Q: What surface of the target does the binder cover?

A: A patch made mostly of loops on the beta subunit of a C-deglycosylation enzyme from Intrasporangiaceae, where hydrophobic side chains lie alongside charged ones. A 65-residue minibinder lays its first and third helices across it. Every structure and binding effect here is a model's presumably reasonable estimate, and none is a measurement.

Q: The target sequence is MGWELREDALGAAPRGFSLRVGLPWMRSLPLSCVLQLAVTIDGRRLSDTDLRVRLHGLERSLTELAASTEWWFVQDRLVVTGPLDVCHGREHEVEVSMQLLLPYLSAGPGQAAVLPFQLRRRLRLGDSTHPGTFRDVS

The starting binder, our first working design, is SSETERKYDAIDEWKYWLDKNVDKVTVKSKAPWNKFRSLLKDAGFSKKEIKEIVKMNKMMLALLQ

The two are predicted to dock like this:
């Protein structure tokens, strides 16, 4: 529905982009349950070896997710970074895909369910560090 | 800061509340789903959109129970 990629999700990083991603499930999950995470920007899929994932101050590669003891809580945003420059003031087509292993759901005897998720949104790299919260709230 | 962001804020507020209260809600509960409908309405979702969003969230909750 787009809430996983908020208006301010796309940012610049020292060597490319940063992308804040919300959990696309209704309950918190271990990071080890995040499978096949992939990011595509403007039709260019980032190599799995180029992606870094940060949560609660700890940064790791995609291959390190399986051993993580961290939990991705529903209020958390997972920070994905990669070496692709993004332009200020320009919209980018951002796609994030992943599979989530849901250990409390059965796909059959002795099998946990694995569900695919696709998150797609056109995002603008803003001109400030403000989170986009200067709206008039009545 | 757009209408779209207000709509996503409403969905997030429900999701945060539900994560802390999942053991107190079923598909047939009344008060929690009415609260969700009100959040969606106040955020600017149409009646049709609210119906579909609530239906989808009830289906997902049923998978957990």

What happens with Ile11→Glu/Asp12→Met/Lys15→Val/Met60→Leu in the binder?

A: This mutant is predicted to diminish binding, and it has no reliable pose. In the working design, Ile11 rests on target Trp3, Asp12 forms salt bridges with target Arg6 and Arg77, Lys15 hydrogen-bonds to the target backbone at Leu23 and Trp25, and Met60 lies against target Trp25 and Met26. Methionine and valine cannot supply those polar bonds, which may explain the loss.

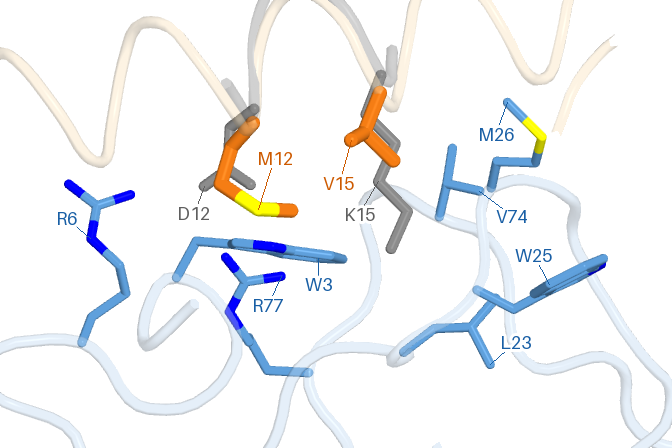
Lys15→Val and Asp12→Met overlaid on the earlier pose near Arg6, Leu23, Trp25 and Arg77, with old side chains gray, new ones orange and target residues blue. Here and below, any dashes link polar atoms that lie close in one sampled model; a bond that most other predictions lack is treated as absent in the text.

Q: And Asp9→Asn/Leu61→Ile/Leu63→Val?

A: Predicted binding is essentially unchanged, so the working design stays. Neutral Asn9 gives up the salt bridge to target Arg6. Ile61 still meets target Met26, while the shorter Val63 keeps target Trp25 but loses Leu105. New contacts elsewhere, including binder Phe45 on target Trp3, may compensate.

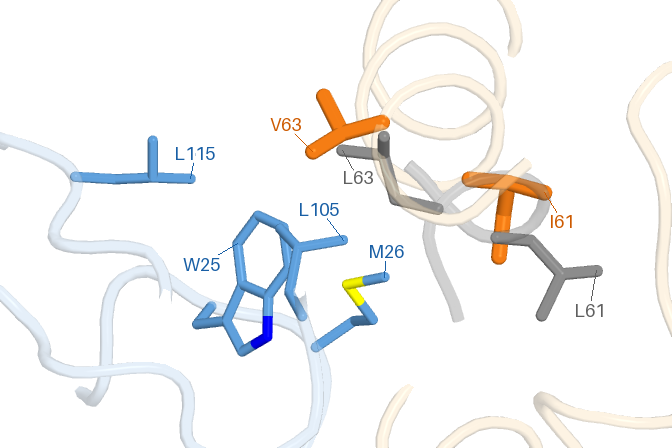
Leu63→Val and Leu61→Ile beside target Trp25, Met26 and Leu105.

Q: What about Lys15→Ile/Ile53→Leu/Leu64→Glu?

A: The modelled interface improves, and this becomes the working design. Glu64 keeps leucine's packing against target Trp25, Met26, Arg27 and Tyr104, adding hydrogen bonds to Trp25 and Tyr104 and a salt bridge to Arg27. Ile15 trades lysine's backbone bonds for extra packing on target Val74, and Leu53 stays on target Met1. The new polar bonds are a plausible cause, though the three mutations come together.

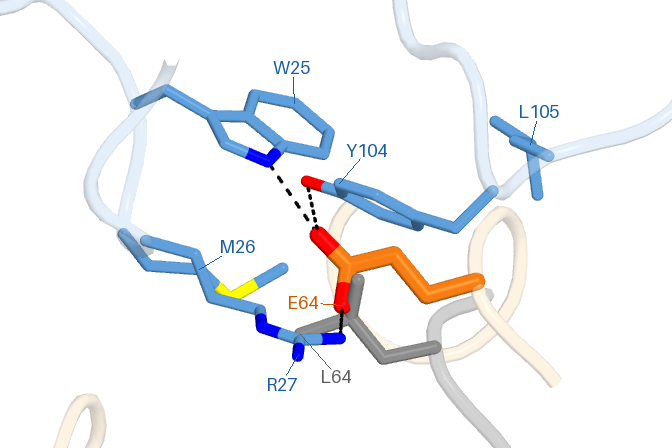
Leu64→Glu among target Trp25, Met26, Arg27 and Tyr104.

Q: How does Thr4→Gln/Asp9→Glu/Met60→Tyr fare?

A: It is expected to be a much weaker binder, and the model cannot place it with confidence. Thr4 only grazed target Arg121, and Glu9 keeps the charge that paired with target Arg6, albeit on a longer arm. A rigid tyrosine ring may fit poorly where flexible Met60 nestled against target Trp25 and Met26.

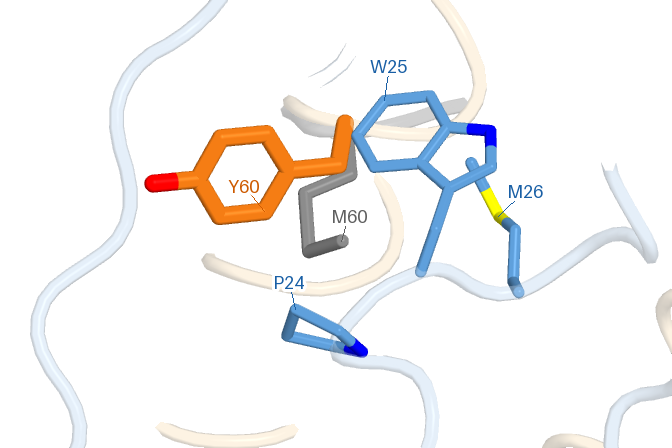
Met60→Tyr overlaid on the earlier pose near target Pro24, Trp25 and Met26.

Q: What does Tyr8→Arg/Leu53→Glu do?

A: The pair is predicted to destabilize the complex severely, leaving no dependable pose. Tyr8 lay against target Gly2, Trp3, Arg6 and Arg121, so an arginine there would probably be repelled by the two on the target. Glu53 also puts a charge where leucine had a hydrophobic contact with target Met1.

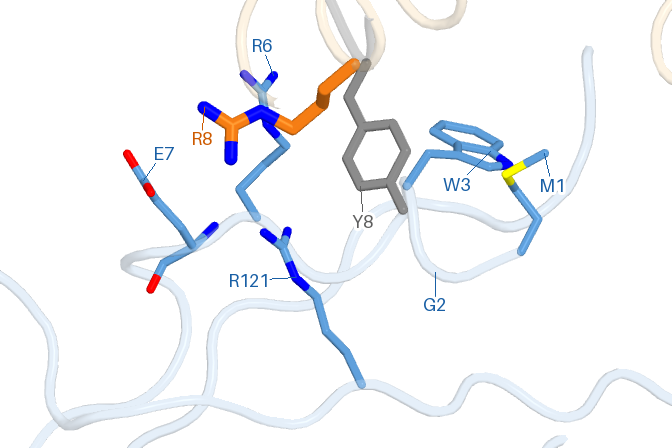
Tyr8→Arg overlaid on the earlier pose near target Trp3, Arg6 and Arg121.

Q: And Asp9→Glu/Met60→Phe?

A: The modelled interface deteriorates sharply, with no trustworthy pose. Phenylalanine lacks tyrosine's hydroxyl, so ring bulk against target Trp25 and Met26 could be the shared problem. However, both aromatic mutants also carry Glu9, which might disturb the pairing with target Arg6, and the two explanations cannot be separated.

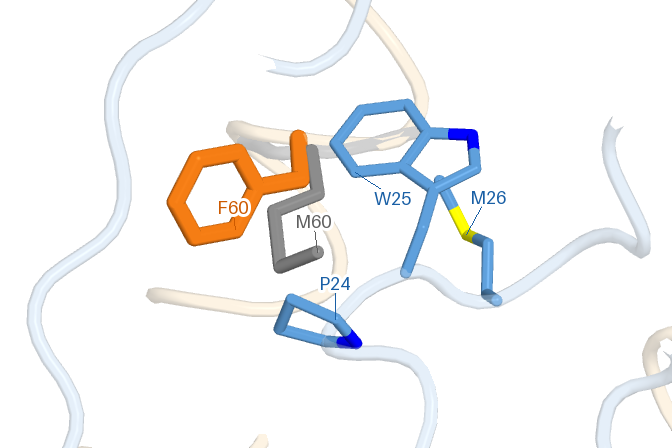
Met60→Phe overlaid on the earlier pose beside target Trp25 and Met26.

Q: What comes of Tyr8→His/Asp9→Ser/Ile15→Asn/Leu53→Lys?

A: A weaker binder is expected. His8 keeps target Trp3 and Arg6 but loses Gly2 and Arg121, and Ser9 only brushes Arg6. Asn15 scarcely reaches target Trp3, Met26 and Val74, where isoleucine packed, and Lys53 lets go of target Met1. Binder Glu5 also loses its salt bridge to target Arg121. The interface seems to thin in several places at once.

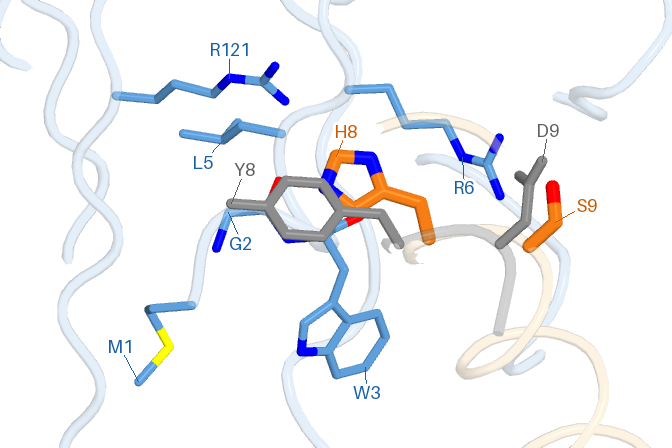
Tyr8→His and Asp9→Ser near target Trp3, Arg6 and Arg121.

Q: How about Tyr8→Glu/Ile15→Lys/Val22→Ile/Glu64→Gln?

A: This combination is predicted to boost binding and takes over as the working design. Glu8 still packs against target Trp3 and Arg6, and now forms salt bridges with Arg6 and Arg121 and a hydrogen bond to the target's Glu7 backbone. Binder Glu5 loses its bonds to Arg6 and Glu7, so position 8 appears to inherit its role.

The restored Lys15 bonds to the backbone of target Leu23, and the larger Ile22 reaches target Met26 as well as Arg27. Gln64 loses the bonds to target Trp25 and Tyr104 and swaps the Arg27 salt bridge for a hydrogen bond. An acid between two arginines makes chemical sense, but no single mutation can claim the gain.

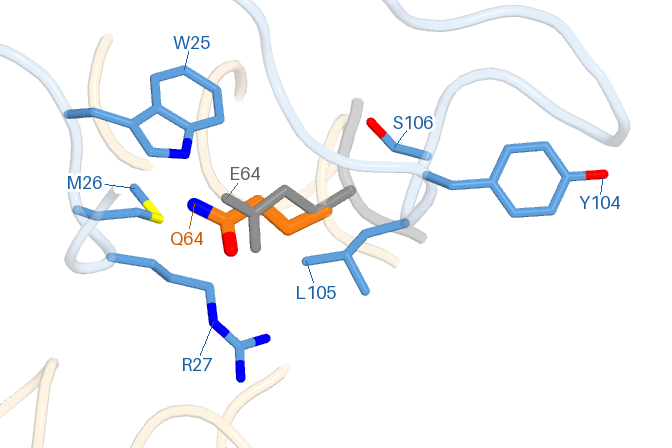
Glu64→Gln beside target Trp25, Met26, Arg27 and Tyr104.

Q: What of Thr4→Leu/Asp12→His/Lys15→Arg/Tyr16→Arg?

A: It is predicted to diminish binding greatly, and no convincing pose emerges. His12 removes the acid that bridged target Arg6 and Arg77, while Arg16 replaces a ring lying on target Val74 and Gln75. Both shift the helix toward positive charge, probably a poor match here. Thr4's contact with target Glu7 and Lys15's bond to target Leu23 are also at stake.

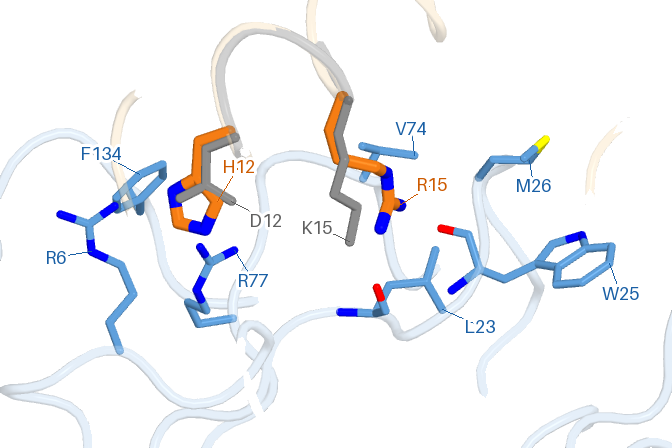
Lys15→Arg and Asp12→His overlaid on the earlier pose near target Arg6, Leu23, Val74 and Arg77.

Q: And Ser1→His/Lys7→Glu/Leu63→Met/Gln64→Arg?

A: The modelled interface deteriorates badly, and the binder's placement becomes uncertain. Gln64 hydrogen-bonded to target Arg27, so arginine there would bring like charges together. The other mutations alter residues that touched the target: Ser1 at Glu7, Lys7 at Trp3 and Leu63 at Trp25. Any of them could contribute.

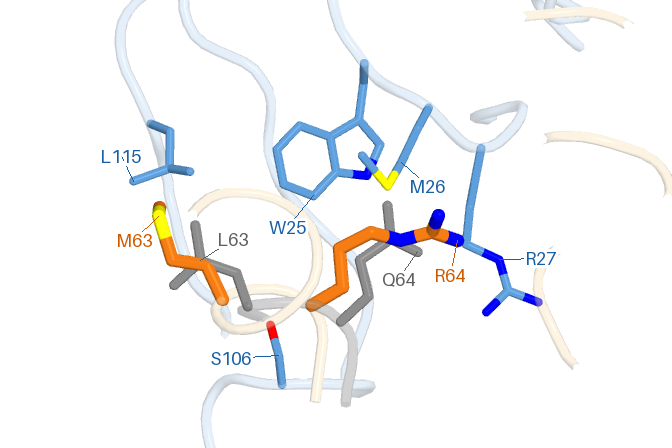
Gln64→Arg and Leu63→Met overlaid on the earlier pose near target Trp25, Met26 and Arg27.

Q: What happens with Leu18→Ile/Asp19→Tyr/Leu63→Ala?

A: Expect a far weaker binder. Ile18 and Tyr19 keep their predecessors' contacts with target Met26 and Val74 respectively, but little Ala63 hardly reaches target Trp25. Binder Lys15 and Tyr16 both lose Val74, perhaps crowded out by the new ring, and Gln64 slips off Met26.

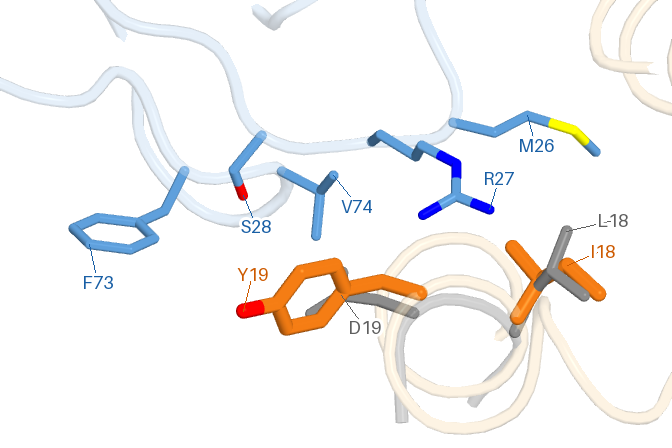
Asp19→Tyr and Leu18→Ile near target Met26, Arg27 and Val74.

Q: How does Glu5→Lys/Leu18→Lys/Ile22→Thr turn out?

A: These mutations are predicted to destabilize the complex markedly. Glu5 had only a marginal contact with target Arg6, but Lys5 brings a like charge close to it. Lys18 still lies on target Met26, though it carries a charge onto that hydrophobic side chain, and Thr22 loses isoleucine's hold on target Met26 and Arg27. Repulsion and poorer packing may add up.

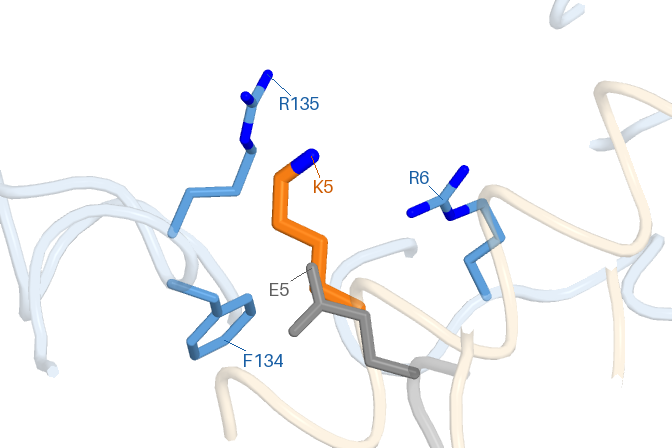
Glu5→Lys near target Arg6, Phe134 and Arg135.

Q: What about Leu53→Asn/Met56→Tyr?

A: A stronger binder is expected, and it becomes the working design. Met56 had no lasting contact, whereas Tyr56 packs against target Met1, and binder Met60 now reaches target Phe117. Position 53 just skims target Trp3 before and after. The added packing probably outweighs the loss of Leu63's contact with target Trp25 and Gln64's hydrogen bond to target Arg27.

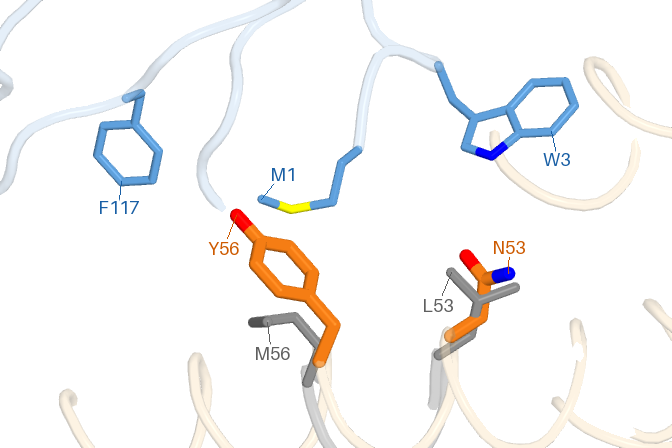
Met56→Tyr and Leu53→Asn near target Met1, Trp3 and Phe117.

Q: And Ile11→Val/Phe45→Ala?

A: The modelled interface deteriorates. Both original side chains press on target Trp3. The smaller Val11 still does, but Ala45, in a binder loop, no longer holds any contact. Less hydrophobic cover for the tryptophan ring is the likely cost.

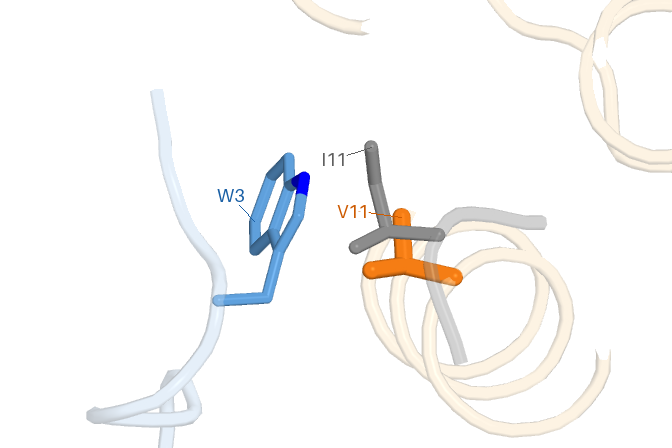
Ile11→Val beside target Trp3.

Q: What does Asp9→Arg/Asp12→Phe/Ile22→Ala/Lys55→Arg give?

A: It is predicted to diminish binding drastically, with no credible pose. Asp9 paired with target Arg6, and Asp12 with Arg6 and Arg77. Removing both acids and adding an arginine probably turns attraction into repulsion. Ala22 also cuts back the side chain that covered target Met26 and Arg27, while Lys55 had no stable contact to lose.

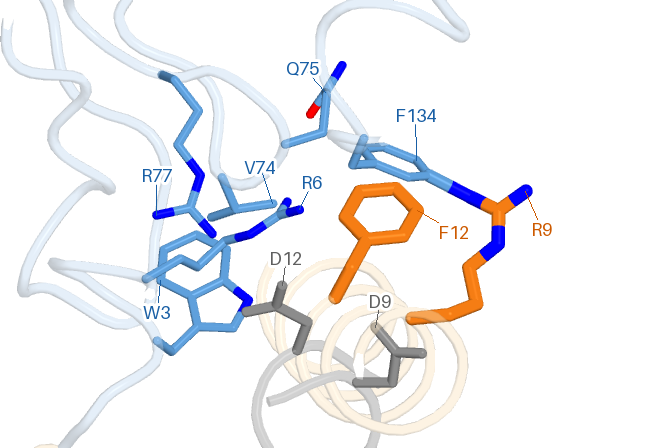
Asp12→Phe and Asp9→Arg near target Trp3, Arg6 and Arg77.

Q: And Lys7→Ile/Tyr16→Asn/Leu61→Phe?

A: This is expected to be a considerably weaker binder, and its pose is unresolved. Asn16 is probably too small to replace tyrosine on target Val74 and Gln75. Phe61 may crowd target Met26, which accepted leucine or isoleucine, and branched Ile7 may not lie along target Trp3 as lysine did.

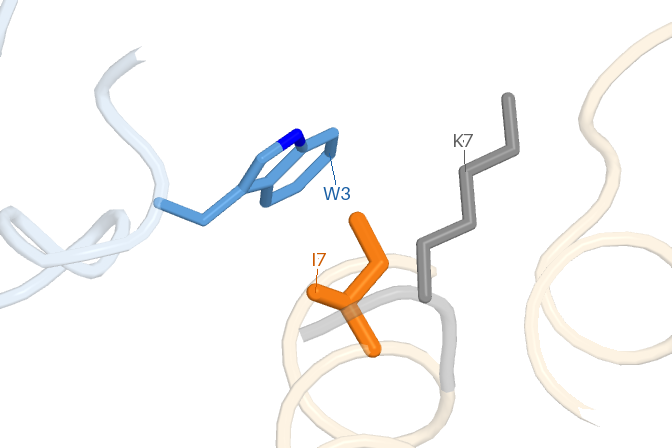
Lys7→Ile overlaid on the earlier pose beside target Trp3.

Q: Which design comes out best overall?

A: The Leu53→Asn/Met56→Tyr mutant, whose sequence is SSETERKEDAIDEWKYWLDKNIDKVTVKSKAPWNKFRSLLKDAGFSKKEIKENVKYNKMMLALQQ

Relative to the start it carries Tyr8→Glu/Val22→Ile/Ile53→Asn/Met56→Tyr/Leu64→Gln. It is predicted to be a far stronger binder, with a confidently modelled interface.

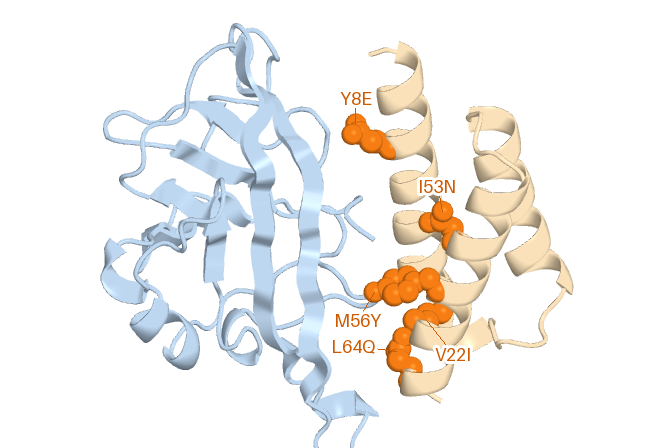
The whole final complex, with the target pale blue, the binder pale orange and side chains that differ from the start as orange spheres.

Q: So what does this target want from a binder?

A: The predictions favor acids at binder positions 8, 9 and 12, facing target Arg6, Arg77 and Arg121, although one mutant tolerates asparagine at 9. Around these they favor close packing: Lys7, Ile11 and Phe45 on target Trp3, Tyr16 on target Val74 and Gln75, and Tyr56 on target Met1. Binder Leu18, Ile22, Met60 and Leu61 supply aliphatic cover for target Met26, with Met60 also reaching Trp25 and Phe117. Position 15 accepts lysine or isoleucine, and position 64 suits glutamine or glutamate beside target Arg27.

The predictions argue against positive charges facing the target's arginines, losing Asp12, aromatic rings at 19, 60 or 61, and shrinking the side chains at 16, 22 or 45. Because every mutant combines mutations, each preference at a single position remains an inference.